Side-chain substitutions in a minibinder against cold shock-like protein CspB

The target was CspB from Gammaproteobacteria: METGTVKWFNNAKGFGFICPEGGGEDIFAHYSTIQMDGYRTLKAGQMVNFDVHQGPKGNHASLIVPLGLDVVLQEAIPQEHAALA

The starting binder had 92 residues: SYNRLLNENGEFTPLAQRILRFIARKYPKYGHVARKILLRAAKAGGKLAALARAAEEVIEEELKENPGLSKEILEDVILDIIYLFIYGFSSQ

Predicted structure:
Amino acid sequence: METGTVKWFNNAKGFGFICPEGGGEDIFAHYSTIQMDGYRTLKAGQMVNFDVHQGPKGNHASLIVPLGLDVVLQEAIPQEHAALA
Amino acid sequence: SYNRLLNENGEFTPLAQRILRFIARKYPKYGHVARKILLRAAKAGGKLAALARAAEEVIEEELKENPGLSKEILEDVILDIIYLFIYGFSSQ
Repeated sequence: METGTVKWFNNAKGFGFICPEGGGEDIFAHYSTIQMDGYRTLKAGQMVNFDVHQGPKGNHASLIVPLGLDVVLQEAIPQEHAALA
Repeated sequence: SYNRLLNENGEFTPLAQRILRFIARKYPKYGHVARKILLRAAKAGGKLAALARAAEEVIEEELKENPGLSKEILEDVILDIIYLFIYGFSSQ
């Protein structure tokens, strides 16, 4: 399991690339390997965990898991005027 | 060594030639862009990472050198090249 940041992801085509945290080549990411409920997509700058598989076309990601509070906040109530509580 | 875009003689592989023909048909003004992308990617190893980087570099260069080209169409060309490289032209 490695960590990286989504470089870009095209929703219409269902693929993009991840920039590994440790450096090296960009890793291909297909929507079918994203571990999330609902519509499977990624956003540029989003942090992810993933496995890397080496193939004849190059390295590709699997078991892609979105990370961080940005994922939770995108699905949760916006953090505005939380001091009301 | 051998890669998916150029053979040992420096010639485009059958896969690369098919991609070039497809792009030239679908995007008549953009065949030269596809050729630049595939050649640069091949020289950098001919795999997905090289293809993605070559596409980024070539689109930037082409927009500077050829202001009549559409950025939106260039992005579509790049996406089709990457799609065809990954999935090919055959399906059962």

The site lay across the target's strands, which displayed the aromatic residues W8, F15, F17 and F28 alongside K7, N10, H30 and H60. Loops of the target contributed K13, E25, D26, P56, K57 and G58. All structures and changes in binding described here were predicted by computation, and none was observed in an experiment.

The binder met this surface mainly through its third and fourth helices, with R4 and K47 reaching in from loops. Each variant was made from the running best and compared with it. In what follows, target residues are always identified as such, and all others belong to the binder.

The first variant carried K47T, at a loop lysine that rested against target K57 and G58. It scored below the starting design. The calculation could not place the variant reliably on the target, so there were no contacts to explain the result.

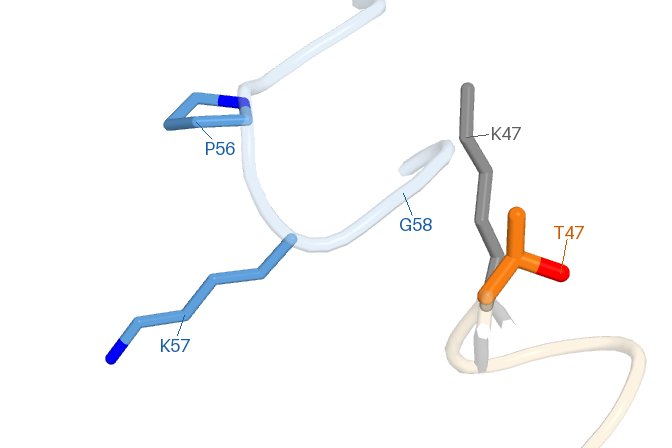
Binder K47T beside target P56, K57 and G58, with the old side chain in gray, the new one in orange and target residues in blue. Throughout, dashed lines are the polar contacts of just the one model drawn; the text counts only contacts that most of the models share.

L79K and Y87R were made together in helix 4, where L79 touched target W8, N10, K13 and F15, and Y87 hydrogen-bonded to target H30. The pair was disfavored, and its binding geometry was uncertain. A lysine near target K13 may have been repelled, but either substitution could have been responsible.

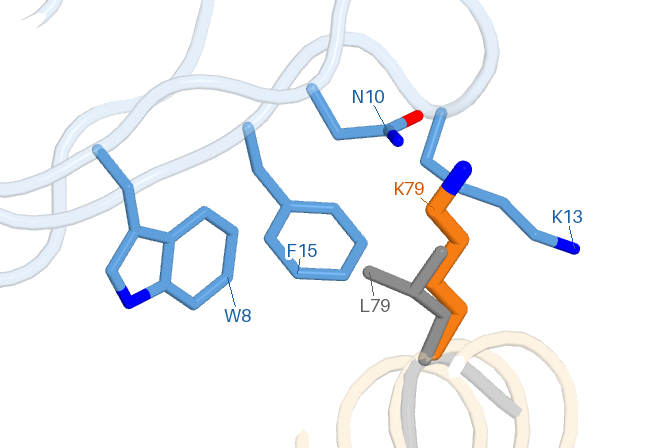
L79K, overlaid on the earlier design's pose, with target W8, N10, K13 and F15.

Y83E replaced a helix 4 tyrosine that lay against target F15. This variant scored far above the starting design and became the running best. The glutamate kept that contact and added a salt bridge to target K13. Its methylene groups probably suited the aromatic ring while its carboxylate complemented the neighboring positive charge.

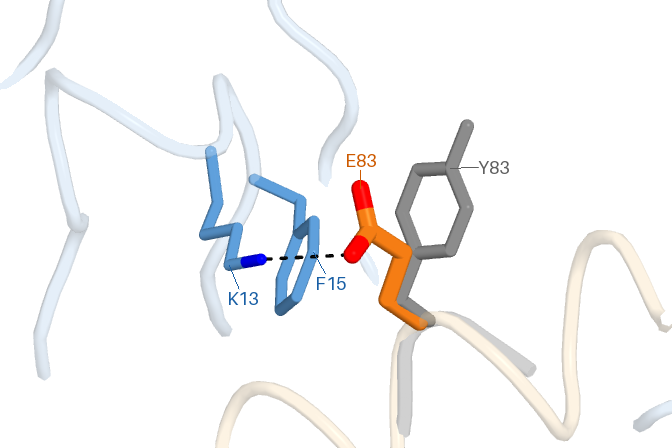
Y83E with target K13 and F15.

The next variant combined L79F, facing target W8, N10, K13 and F15, with F85Y, at a helix 4 ring lying against target K57. It scored below the running best. Both new residues kept the same partners, so the contacts did not account for the difference.

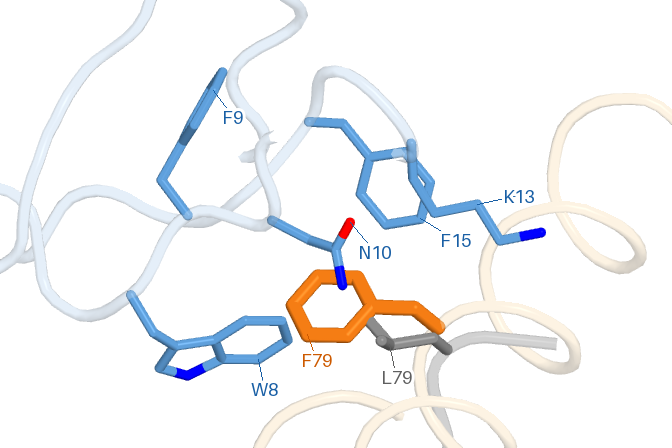
L79F among target W8, N10, K13 and F15.

L48A shortened a helix 3 leucine that touched target F17, F28 and K57 and shared a backbone-to-backbone hydrogen bond with that lysine. The calculation strongly disfavored it and gave no dependable complex. Alanine can make the same backbone bond, which suggested that the leucine's nonpolar bulk was what mattered against the two rings.

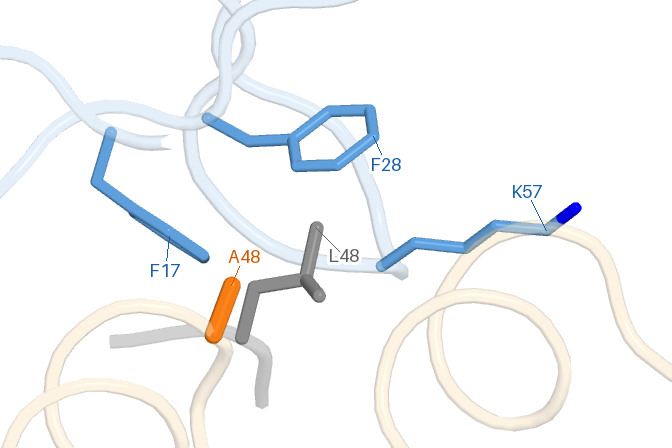
L48A with target F17, F28 and K57.

L48P changed the same leucine, this time alongside F22Q, at a helix 1 position with no persistent target contact. The variant scored far below the running best, and its placement was unresolved. Proline lacks both leucine's reach and a backbone amide hydrogen, though the loss of F22 might also have disturbed the binder's own fold.

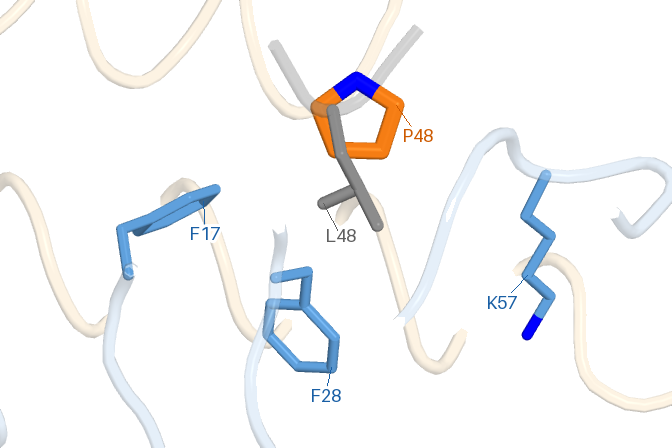
L48P with target F17, F28 and K57.

A49L enlarged a helix 3 alanine next to target E25, while F85S removed the ring beside target K57. Together they were strongly disfavored, and no reliable arrangement emerged. Crowding at position 49 and lost packing at position 85 were both plausible causes.

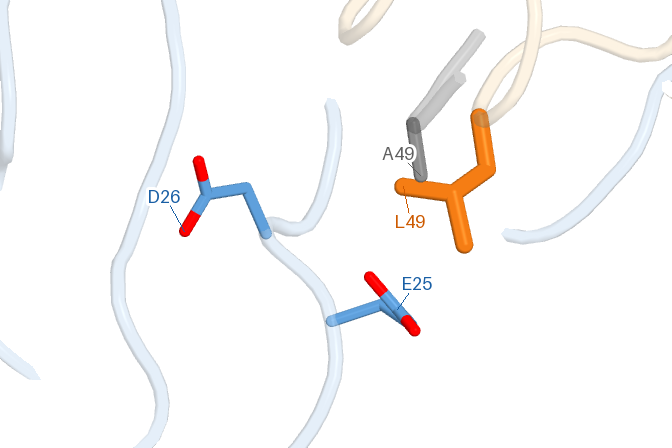
A49L near target E25 and D26.

I86Y altered a helix 4 isoleucine that contacted target F28 and made a backbone hydrogen bond to target K57. It scored above the running best and was carried forward with Y83E. Tyrosine preserved both interactions and also reached target H30, so the larger ring probably covered more of the aromatic surface.

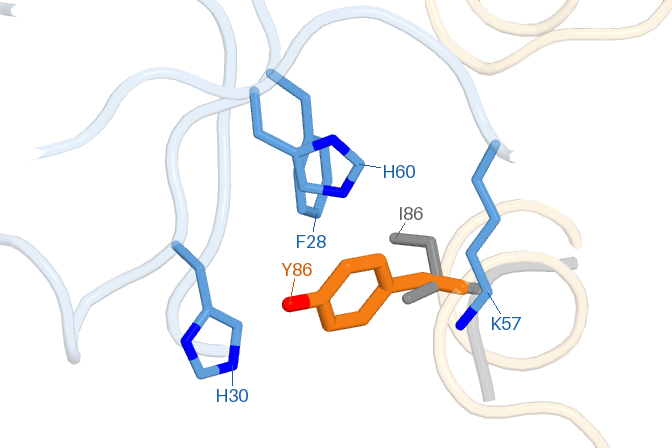
I86Y with target F28, H30, K57 and H60.

E83D took one methylene from the glutamate that touched target F15 and paired with target K13. The calculation disfavored it. Aspartate retained both contacts, including the salt bridge, leaving no obvious explanation. The shorter chain may have made the same interactions with poorer geometry.

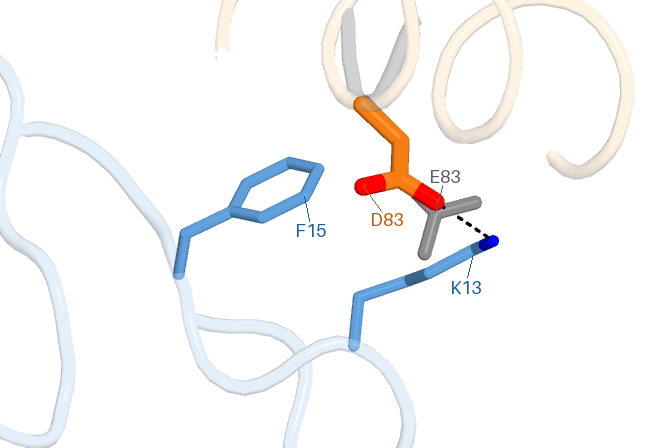
E83D with target K13 and F15.

L79Q put an amide in place of the leucine lying among target W8, N10, K13 and F15. The variant scored below the running best. Glutamine stayed against target W8 and K13 and hydrogen-bonded to target N10, but lost target F15, while I82 gained contact with target F17. The new hydrogen bond apparently did not repay the lost nonpolar packing.

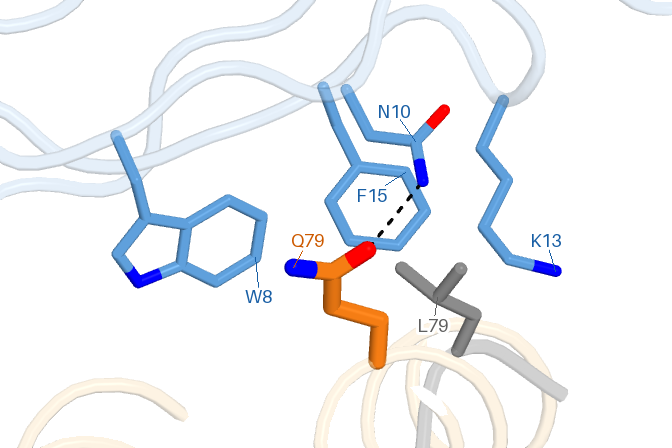
L79Q among target W8, N10, K13 and F15.

F85R exchanged the phenylalanine against target K57 for arginine. It scored far below the running best and could not be positioned with confidence. An aromatic ring can lie along a lysine's hydrocarbon chain, whereas arginine brings a like charge, so lost packing and repulsion may both have contributed.

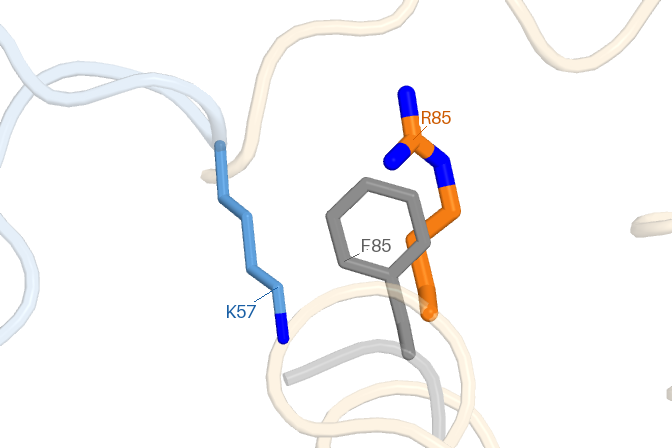
F85R beside target K57.

L79E introduced a negative charge where leucine met target W8, N10, K13 and F15. This substitution was disfavored. Glutamate hydrogen-bonded to target N10 and still touched target W8 and K13, but formed no salt bridge and left target F15. Although I82 again reached target F17, an acid seemed less suitable here than at position 83.

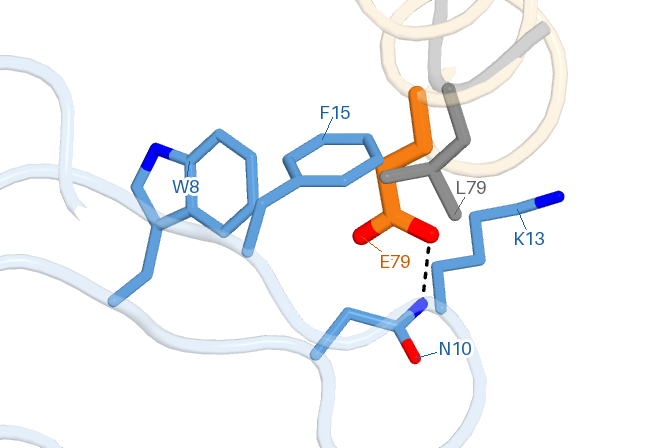
L79E among target W8, N10, K13 and F15.

L79N changed that leucine together with its neighbor, where D80T replaced an aspartate salt-bridged to target K13. The pair scored below the running best. Asparagine touched only target W8 and K13, and threonine merely grazed the lysine, while I82 picked up target F17. Lost packing, the lost salt bridge or both could have explained the decline.

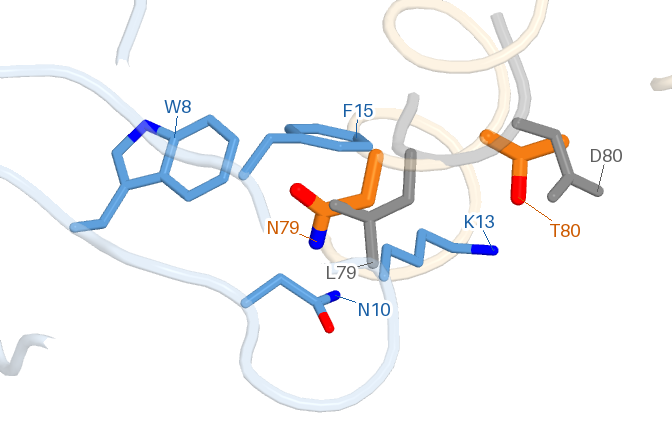
L79N and D80T with target W8, N10, K13 and F15.

K47T, at the loop lysine against target K57 and G58, was next paired with I78K, at a helix 4 residue without a stable target contact. The calculation favored this variant, and both substitutions entered the running best. T47 kept the loop contacts and hydrogen-bonded to target E25, and K78 just brushed target W8. In addition, R4 reached target P56 and L48 reached target H60. Because K47T alone had been disfavored in the starting design, the gain might have come from I78K, from the combination, or from a background that now held E83 and Y86.

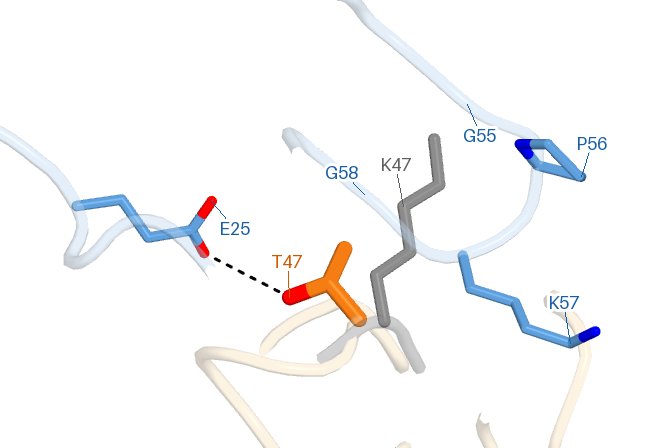
K47T with target E25, P56, K57 and G58.

Y86N replaced the tyrosine, which by then touched target F28, H30 and H60. It scored below the running best. Asparagine kept target F28 and the backbone hydrogen bond to target K57 but reached neither histidine, supporting the inference that the ring's breadth was useful.

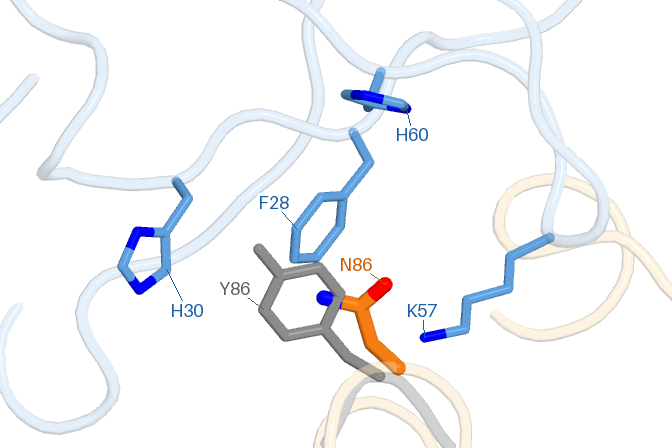
Y86N with target F28, H30, K57 and H60.

L48I changed the leucine touching target F17, F28, K57 and H60, while Y86I restored isoleucine where tyrosine met target F28, H30 and H60. The combination was strongly disfavored. Both backbone hydrogen bonds survived, but packing shrank to target F17 and F28 for I48 and to target F28 for I86. Isoleucine had already scored below tyrosine at position 86, so the share due to altered branching at position 48 was unclear.

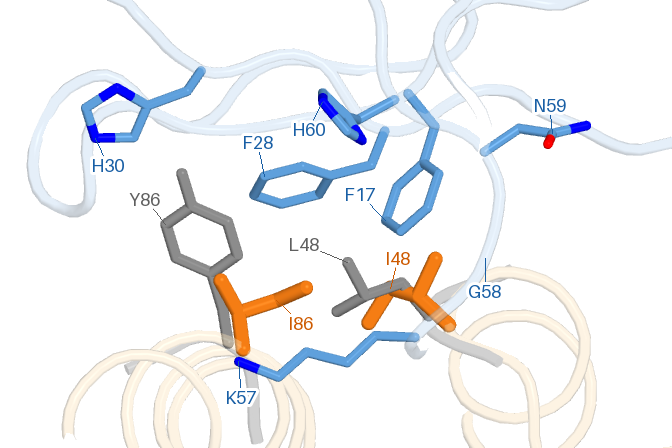
L48I and Y86I with target F17, F28, H30, K57 and H60.

E83I placed a nonpolar side chain where glutamate engaged target K13 and F15. The variant scored below the running best. Isoleucine retained only target F15, and new contacts from I82 to target F17 and F28 apparently did not compensate. Like the original tyrosine, it could not form the salt bridge, which was the likely cost.

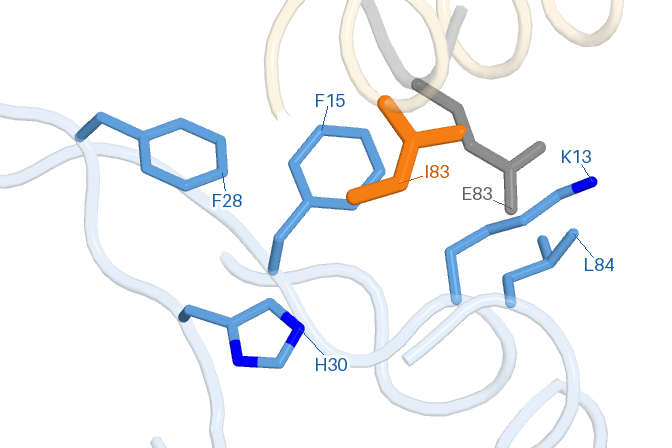
E83I with target K13, F15, F28 and H30.

L79D set a short acid in place of the leucine contacting target W8, N10, K13 and F15. It was disfavored by the calculation. Aspartate hydrogen-bonded to target N10 and touched target K13 but lost both aromatic partners, and T47 lost its hydrogen bond to target E25. Once more, a polar interaction seemed a poor exchange for covering the rings.

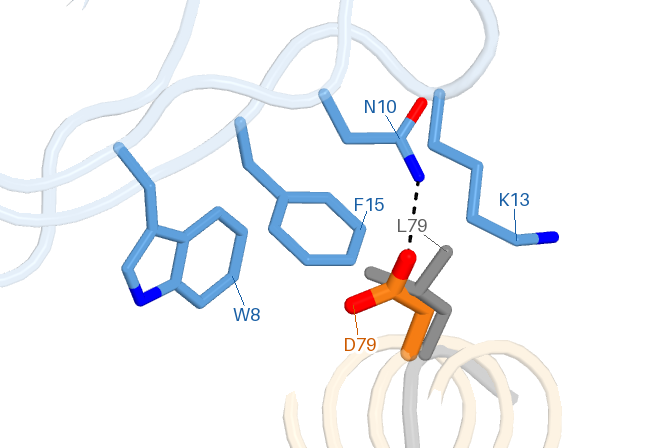
L79D among target W8, N10, K13 and F15.

R4L replaced the loop arginine against target P56 and K57, and I82L reshaped a helix 4 residue touching target W8 and F15. The variant scored above the running best and replaced it. L4 kept both loop contacts, and L82 added target F17 to its partners. Removing a positive charge near target K57 and extending the nonpolar packing were both reasonable explanations, but neither substitution was tested alone.

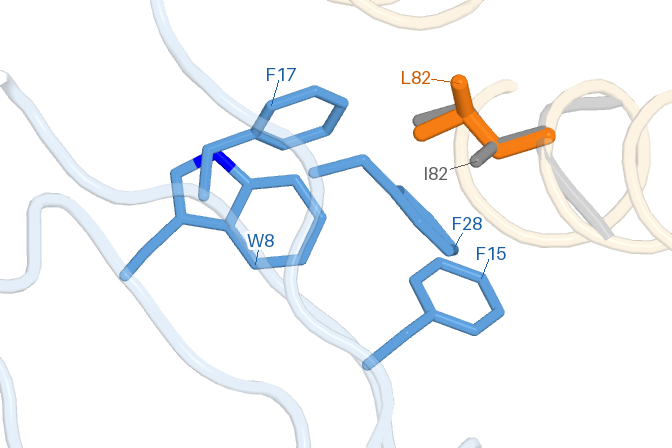
I82L with target W8, F15, F17 and F28.

The best design overall thus carried R4L, K47T, I78K, I82L, Y83E and I86Y. It scored far above the starting design, and its interface was predicted with confidence. Its sequence was: SYNLLLNENGEFTPLAQRILRFIARKYPKYGHVARKILLRAAKAGGTLAALARAAEEVIEEELKENPGLSKEILEDVKLDILELFYYGFSSQ

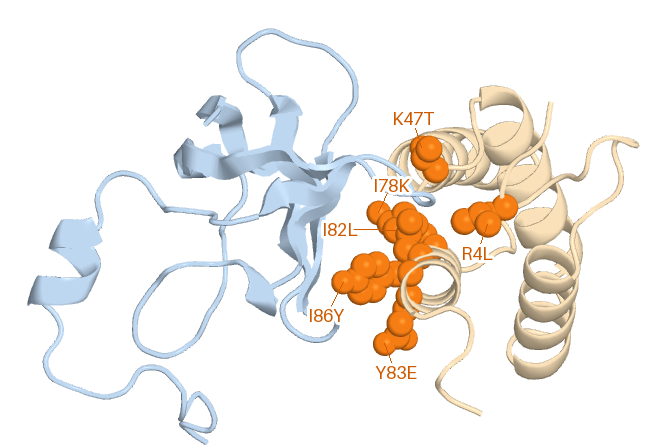
The final complex, with the target in pale blue, the binder in pale orange and side chains that differ from the start as orange spheres.

Against this target, the predictions favored a binder that covered the aromatic surface with nonpolar side chains of suitable shape. They preferred leucine at position 48 against target F17 and F28, leucine at 79 against target W8 and F15, and tyrosine at 86 across target F28 and H30. Phenylalanine suited position 85 beside target K57, a residue also held by backbone hydrogen bonds from positions 48, 85 and 86. Leucines at 4 and 82 were favored as a pair, as were T47 and K78.

At the rim, the predictions favored glutamate at position 83, pairing with target K13, over aspartate, isoleucine or tyrosine. The best design also kept salt bridges from D80 to target K13 and from E56 to target K7, and a hydrogen bond from Y87 to target H30, though none was tested in isolation. The changes to avoid, by the calculation, were shortening L48, putting a polar or charged residue at 79, giving up the ring at 86, and placing a positive charge at 85 next to target K57.